Mutating a helical minibinder against a DUF488 protein

The target is a DUF488 domain-containing protein from Agathobacter rectalis, possibly one domain of the full protein. Its sequence is: MALKEIKTGYFAKTKVYSDNGYRPYSISRITPKGCKCGEIKDLAPSWELLKGYKNGMITSGDYTSKYWQMLSSKDVEILLKEKLITLTPEEKGIVLLCYEKNPEDCHRSILASYCNQKFNMKIEEYDLQKDKNINKDEDKDEYEQIELDL

The starting design is a 93-residue minibinder with this sequence: DDLFMEVFEEFVERYLQYFDEEDYEVFNKFLFNYKDDFFETKDEEEFRRKAREAFRNFEEKLRNFDPKDREKLRRAMKDFLNDLLRAFREARQ

Predicted starting complex, target first:
Amino acid sequence: MALKEIKTGYFAKTKVYSDNGYRPYSISRITPKGCKCGEIKDLAPSWELLKGYKNGMITSGDYTSKYWQMLSSKDVEILLKEKLITLTPEEKGIVLLCYEKNPEDCHRSILASYCNQKFNMKIEEYDLQKDKNINKDEDKDEYEQIELDL
Amino acid sequence: DDLFMEVFEEFVERYLQYFDEEDYEVFNKFLFNYKDDFFETKDEEEFRRKAREAFRNFEEKLRNFDPKDREKLRRAMKDFLNDLLRAFREARQ
């Protein structure tokens, strides 16, 4: 088993990751049905934790602490290494996916920090900038009057 | 670049606080049955027709839900289809 990488990313770029040699795995509670990816559900936060954070019932610090605690109760290193050993020689690694475009809004950045600290891994967000993306999303609300007649 | 998935991801983020896991499973199953239909659409008139048909079909599935949940899911589907229309128009410029 060569030196295989672990990246983080989000579902909308799954094809980019797989085309570049990274086998995608969802770490979200619910994987989009159309996603061509595997799942590592043990790494997903509970639904209650996720809702508590999104509802403002808990702070981002509380969310981070509780998710970190969940990870410490699992054999995270084995979960990840079991996926790495299934890779073909041509594959560079795996990418761990969730919904949020910004990794700082998502548990994937917490997972990366946990693994880097606990296991001296080098998990980082996939660098889409090397693909010359021009995805500057400026909000253009001038035509928000467009609605379906439903 | 998967425009449908981007819209779905933003939808999940916006509605997560209002839905339980079962609600998302309903949307996940239903919406991805229509993904290819929307991507094959060439103009806005056809998109609007397909969206109205998808909405009507969704309303039929809601008949199996408690009345209090139907309105929540109905509004969410309307919002999703409107977001998808906006993304469709932006992609065509």

This helical binder has no reliably predicted position on the target. Every structure and outcome described here is computed, and nothing is measured. Each new design is built from the best design so far and compared with it.

The first design makes Asn28→Gln in binder helix 2, where the asparagine has no dependable contacts to describe. The mutation is predicted to stabilize the complex. The binder now takes a defined position, with Gln28 against target Ile30 and hydrogen-bonded to the backbone of Lys33. One extra methylene probably lets the amide reach this target loop. Gln28 is carried forward.

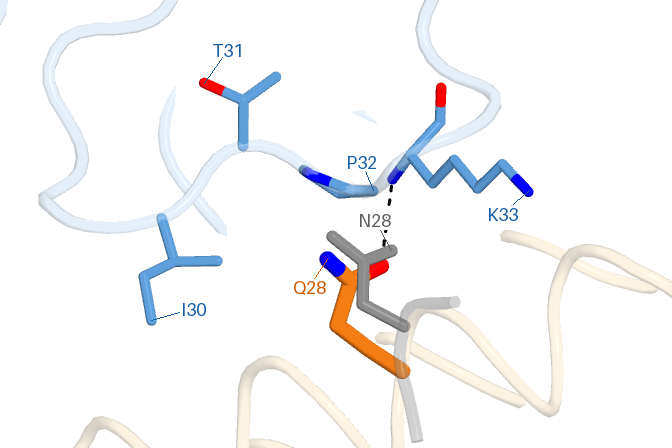
Asn28→Gln beside target Ile30, Thr31, Pro32 and Lys33, with the old side chain in gray, the new one in orange and target residues in blue. Here and below, any dashes link polar atoms that lie close in one sampled model; the text counts only contacts that most of the models share.

Next door, Lys29→Arg replaces a residue that lies against target Lys33. Predicted binding is much weaker, and the binder loses its defined position. The charge is unchanged, so the bulkier guanidinium group may fit poorly beside the target lysine, though the contacts do not settle this. Lys29 stays.

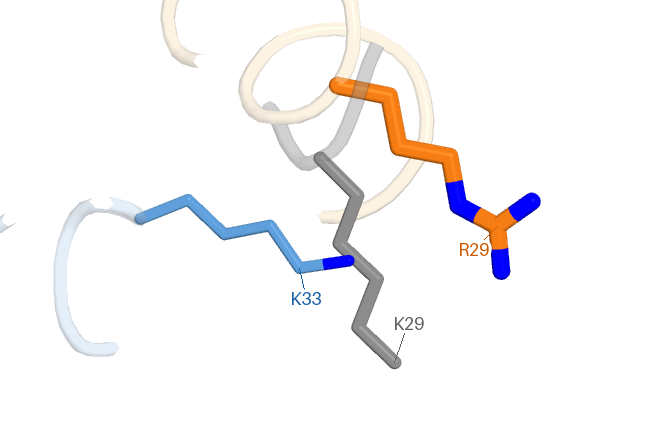
Lys29→Arg with target Lys33.

Asp23→Leu + Arg52→Glu changes a helix 2 residue with no lasting target contact and a helix 3 residue that touches target Asp149. The pair is predicted to be very damaging and is dropped. No reliable arrangement emerges. A glutamate facing Asp149 could be repelled, but the leucine may share the blame.

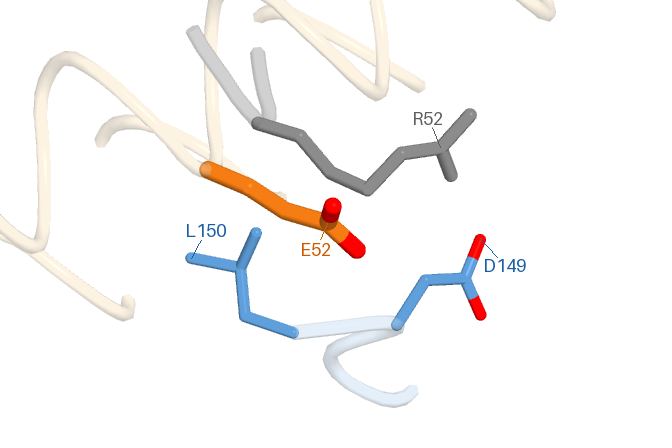
Arg52→Glu near target Asp149 and Leu150.

In Glu25→Tyr + Glu90→Tyr, the first glutamate rests on target Ile30 from helix 2, and the second grazes target Lys140 from helix 4. Together the mutations are expected to reduce affinity sharply, so both glutamates remain. The binder's placement becomes uncertain. Added bulk or lost negative charge could be responsible, at either site.

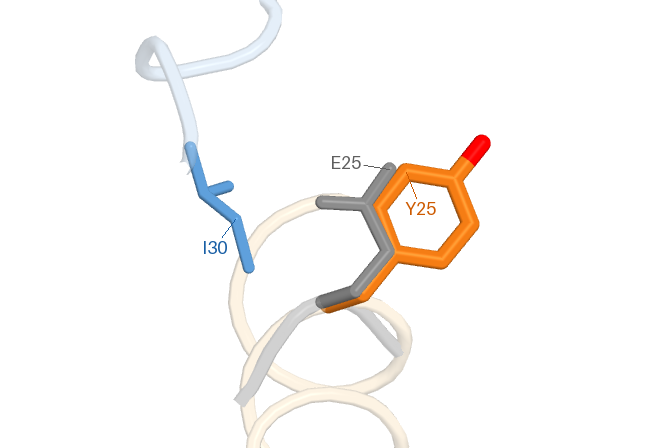
Glu25→Tyr beside target Ile30, with the variant overlaid on the earlier design's pose.

Glu21→Met alters a helix 2 residue that forms a salt bridge with target Arg29 and leans on Ile30 and Trp47. This is predicted to destabilize the complex severely, and it is set aside. The model no longer settles on a binding mode. Methionine could plausibly supply the nonpolar contacts, but it cannot pair with arginine, which points to the charge as the missing ingredient.

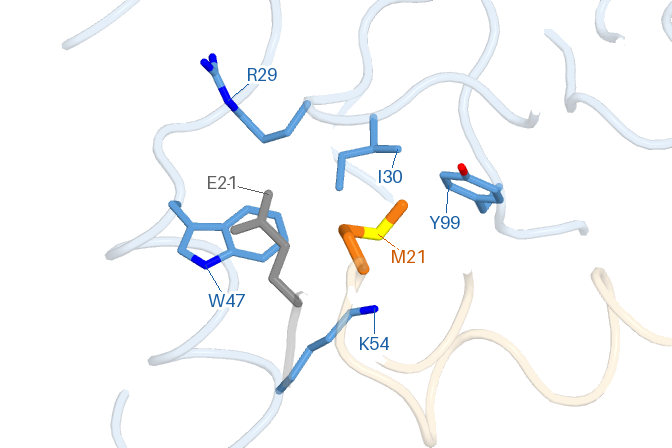
Glu21→Met among target Arg29, Ile30, Trp47, Lys54 and Tyr99.

In helix 1, Glu9→Met replaces a side chain that hydrogen-bonds to the backbone of target Phe11 and Ala12 and touches both residues and Tyr99. Predicted binding is far weaker, with no trustworthy placement, and the mutation is discarded. The flexible methionine probably gives up the hydrogen bonding without fitting well enough to compensate.

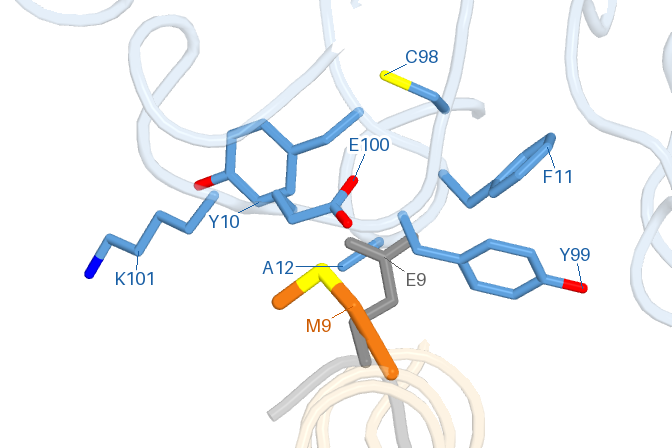
Glu9→Met near target Phe11, Ala12 and Tyr99.

Asp2→Asn removes a charge at the start of helix 1, where the aspartate only brushes target Ala12. The change is predicted to be highly damaging, and Asp2 is retained. The binder again lacks a clear position, a result that so slight a contact does not explain.

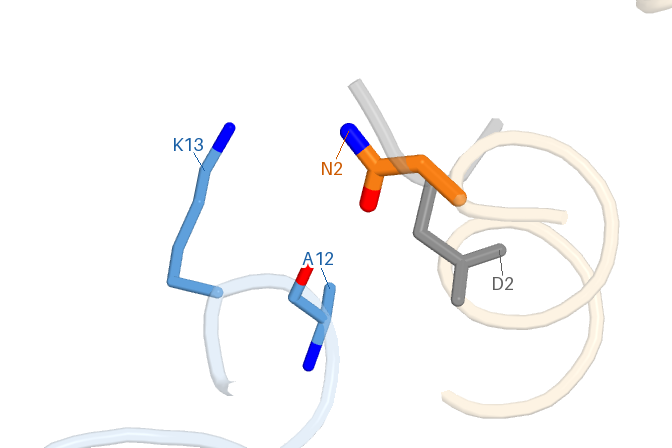
Asp2→Asn with target Ala12 and Lys13.

Tyr24→Phe takes the hydroxyl off a helix 2 ring that sits against target Ile30, Trp47 and Tyr99 and hydrogen-bonds to Tyr99. It is expected to enhance affinity. Phe24 keeps the same neighbors without the hydrogen bond. In this largely nonpolar patch, burying the hydroxyl may cost more than its bond returns. The best design so far now carries Gln28 and Phe24.

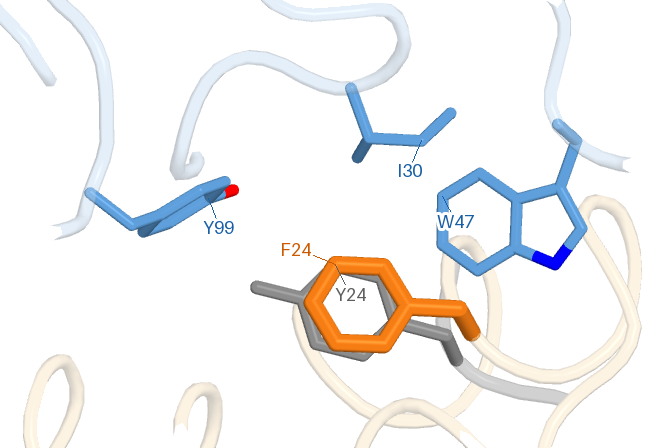
Tyr24→Phe against target Ile30, Trp47 and Tyr99.

The next design is Glu9→Trp + Gln28→Lys. Glu9 binds the backbone of target Phe11 and Ala12 and touches Tyr99, while Gln28 meets Ile30, Pro32 and the backbone of Lys33. The combination is predicted to destabilize the complex greatly and is not kept. No dependable docking remains. Tryptophan may be too large, or lysine may be a poor substitute for the amide beside a positively charged target residue; the two effects cannot be separated.

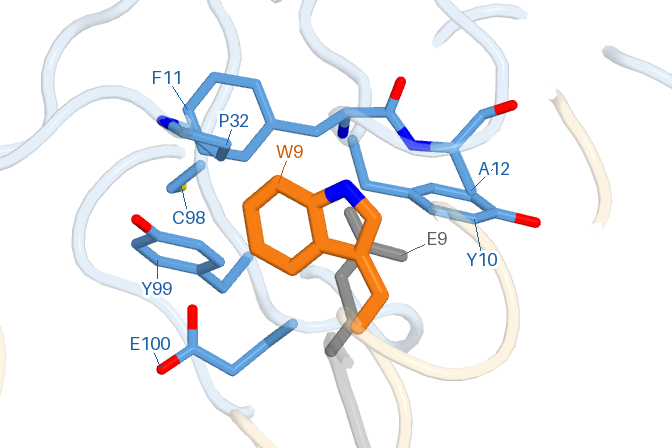
Glu9→Trp near target Phe11, Ala12, Pro32 and Tyr99, with the variant overlaid on the earlier design's pose.

Gln17→Glu + Asn33→Trp changes a helix 1 residue lying against target Lys54 and Asn55 and a helix 2 residue hydrogen-bonded to target Lys33. Predicted binding is weaker, so neither mutation is taken up. Glu17 touches only Asn55, forming no salt bridge with Lys54, and Trp33 finds no consistent partner. Binder Phe32 gains contact with target Gly34, which apparently does not offset the losses.

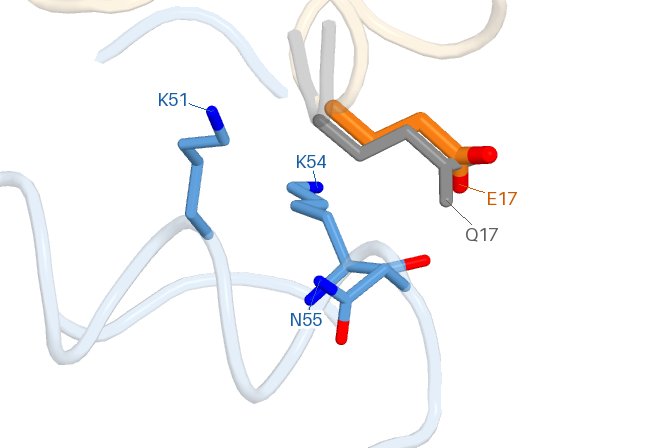
Gln17→Glu with target Lys51, Lys54 and Asn55.

Phe24→Ile + Leu85→Val shrinks two hydrophobic residues, the ring against target Ile30, Trp47 and Tyr99, and a helix 4 leucine against target Leu148. This design is expected to reduce affinity greatly, and both originals stay. The binder cannot be placed with confidence. Smaller, beta-branched side chains may leave gaps and also suit helices less well, though either mutation could dominate.

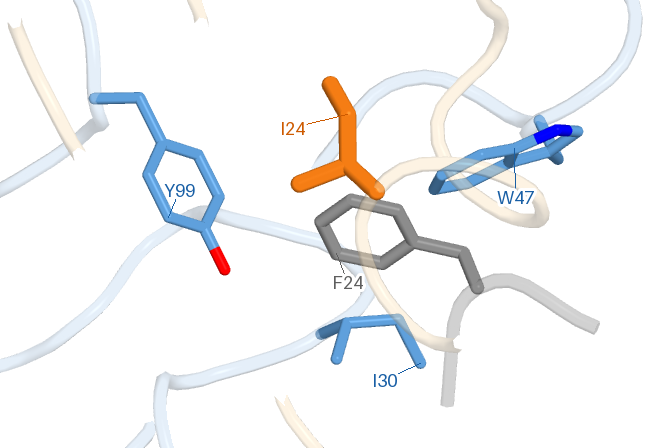
Phe24→Ile beside target Ile30, Trp47 and Tyr99, with the variant overlaid on the earlier design's pose.

Glu9→Phe + Val12→Leu changes neighboring turns of helix 1. Glu9 has its backbone hydrogen bonding and its contacts with target Phe11, Ala12 and Tyr99, and Val12 touches Tyr99. The pair is predicted to be advantageous. Phe9 lies against target Phe11, Ala12, Pro32 and Cys35, and Leu12 spans Pro32 and Tyr99. Binder Met5 shifts from Phe11, Ala12 and Pro32 to Gly34, while binder Glu13 gains a salt bridge with Lys54 and contact with Tyr99. Fuller nonpolar packing seems to outweigh the lost hydrogen bonding, although this design alone cannot divide the credit. Both mutations join Phe24 and Gln28.

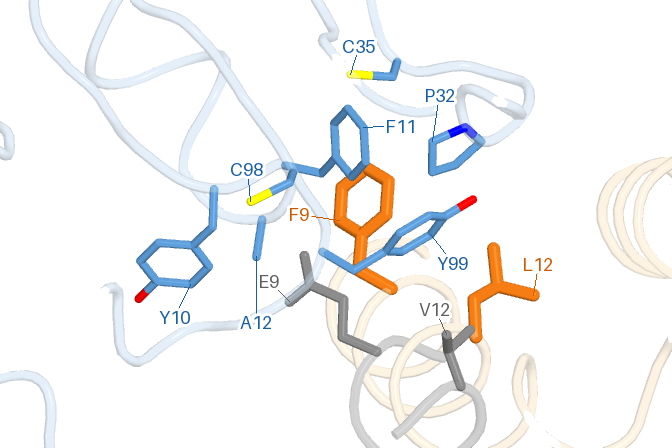
Glu9→Phe + Val12→Leu among target Phe11, Ala12, Pro32, Cys35 and Tyr99.

Ala51→Asn puts a polar group in helix 3, where the alanine touches target Leu148. It is predicted to be tolerated, with essentially no change, so Ala51 stays. Asn51 makes no persistent contact. Binder Arg48 loses its hydrogen bond to the backbone of Glu147, and Phe55 and Lys78 lose Leu150, while binder Asp20 gains a salt bridge with target Lys51. Either the new bridge compensates or these contacts with the target's tail contribute little.

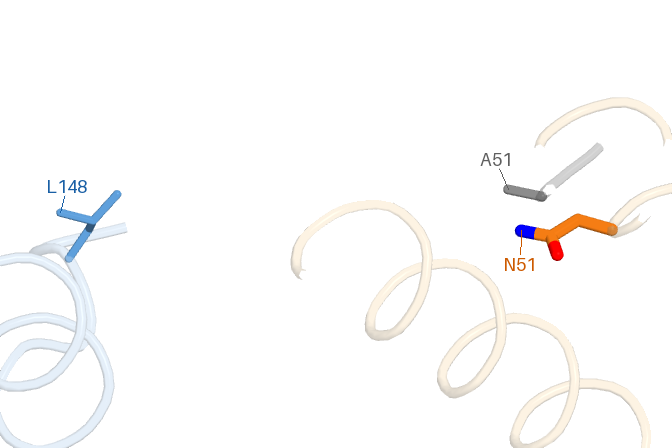
Ala51→Asn beside target Leu148.

Phe9→Glu keeps Leu12 but removes the ring that contacts target Phe11, Ala12, Pro32 and Cys35. Predicted binding is much weaker, and Phe9 is kept. Glu9 recovers its backbone hydrogen bonding, binder Met5 returns from Gly34 to Phe11 and Ala12, and binder Asp1 pairs with target Lys13. However, Leu12 loses Pro32 and Glu13 loses Tyr99. This isolates Phe9 as important when Leu12 is present. Since methionine fared badly here, albeit alongside Val12, the ring's shape probably matters beyond hydrophobicity alone.

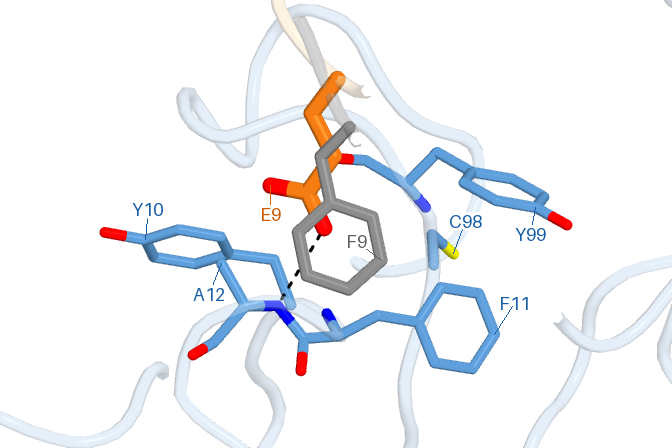
Phe9→Glu near target Phe11, Ala12 and Tyr99, with the old binder overlaid on the new pose.

Glu21→Tyr + Asn82→Gln replaces the glutamate that pairs with target Arg29 and touches Ile30 and Trp47, along with a helix 4 asparagine that contacts target Leu148 and hydrogen-bonds to its backbone. The two are predicted to be very damaging and are left behind. The binding mode becomes unclear. Loss of the salt bridge would fit the earlier methionine result, but the longer amide at position 82 may also contribute.

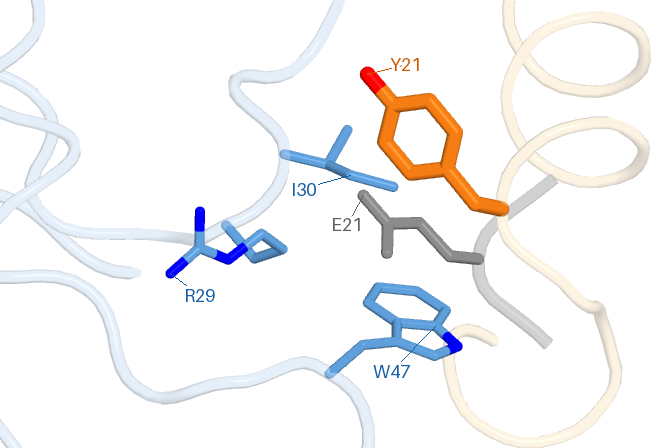
Glu21→Tyr with target Arg29, Ile30 and Trp47.

Glu21→Ile changes only that glutamate, with its links to target Arg29, Ile30 and Trp47. It is predicted to destabilize the complex strongly, and Glu21 remains. Here the binder keeps a defined position: Ile21 still touches Ile30 and Trp47, and binder Leu81 gains contact with Leu148, but the link to Arg29 is gone. All three replacements tried at this position lack the negative charge, making the salt bridge the likeliest common explanation.

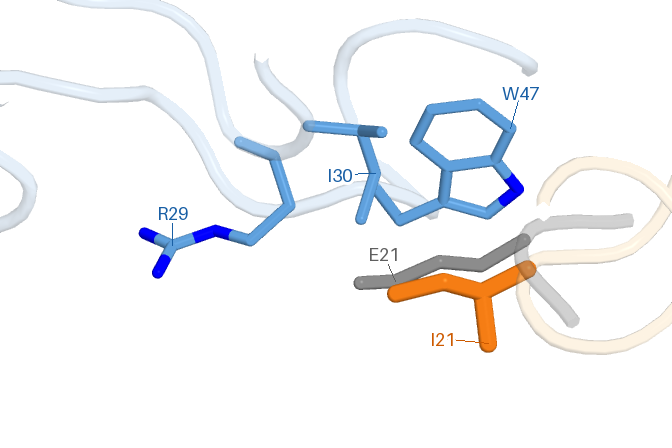
Glu21→Ile with target Arg29, Ile30 and Trp47.

The best design overall carries Glu9→Phe + Val12→Leu + Tyr24→Phe + Asn28→Gln. Its interface is modelled with confidence, and its predicted binding is far stronger than that of the starting design. Its sequence is: DDLFMEVFFEFLERYLQYFDEEDFEVFQKFLFNYKDDFFETKDEEEFRRKAREAFRNFEEKLRNFDPKDREKLRRAMKDFLNDLLRAFREARQ

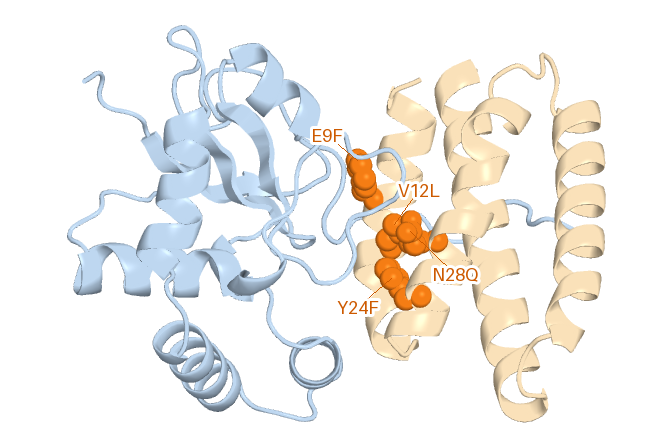
The final complex, with the target in pale blue, the binder in pale orange and side chains that differ from the start as orange spheres.

Against this target, the predictions favor a nonpolar core on binder helices 1 and 2. Phenylalanine at position 9, with leucine at 12, covers target Phe11, Ala12, Pro32, Cys35 and Tyr99. Phenylalanine is preferred over tyrosine at 24, facing Ile30, Trp47 and Tyr99. Leu16, never varied, adds contacts with Trp47, Leu50, Lys54 and Tyr99.

Around that core, the predictions favor specific polar partners: glutamate at 21 for target Arg29, and glutamine at 28 to reach the backbone of Lys33. Binder Glu13 also pairs with Lys54, though it sits close to the like-charged Glu100. Helices 3 and 4 meet the target's tail, including through Asn82 and Leu85 at Leu148, but the evidence for their importance is less direct.

The changes to avoid, by these predictions, are uncharged replacements for Glu21, methionine at 9 or a return to glutamate there, and the seemingly mild Lys29→Arg and Asp2→Asn. Mutations that fared poorly only in pairs deserve caution, but their individual effects remain unknown.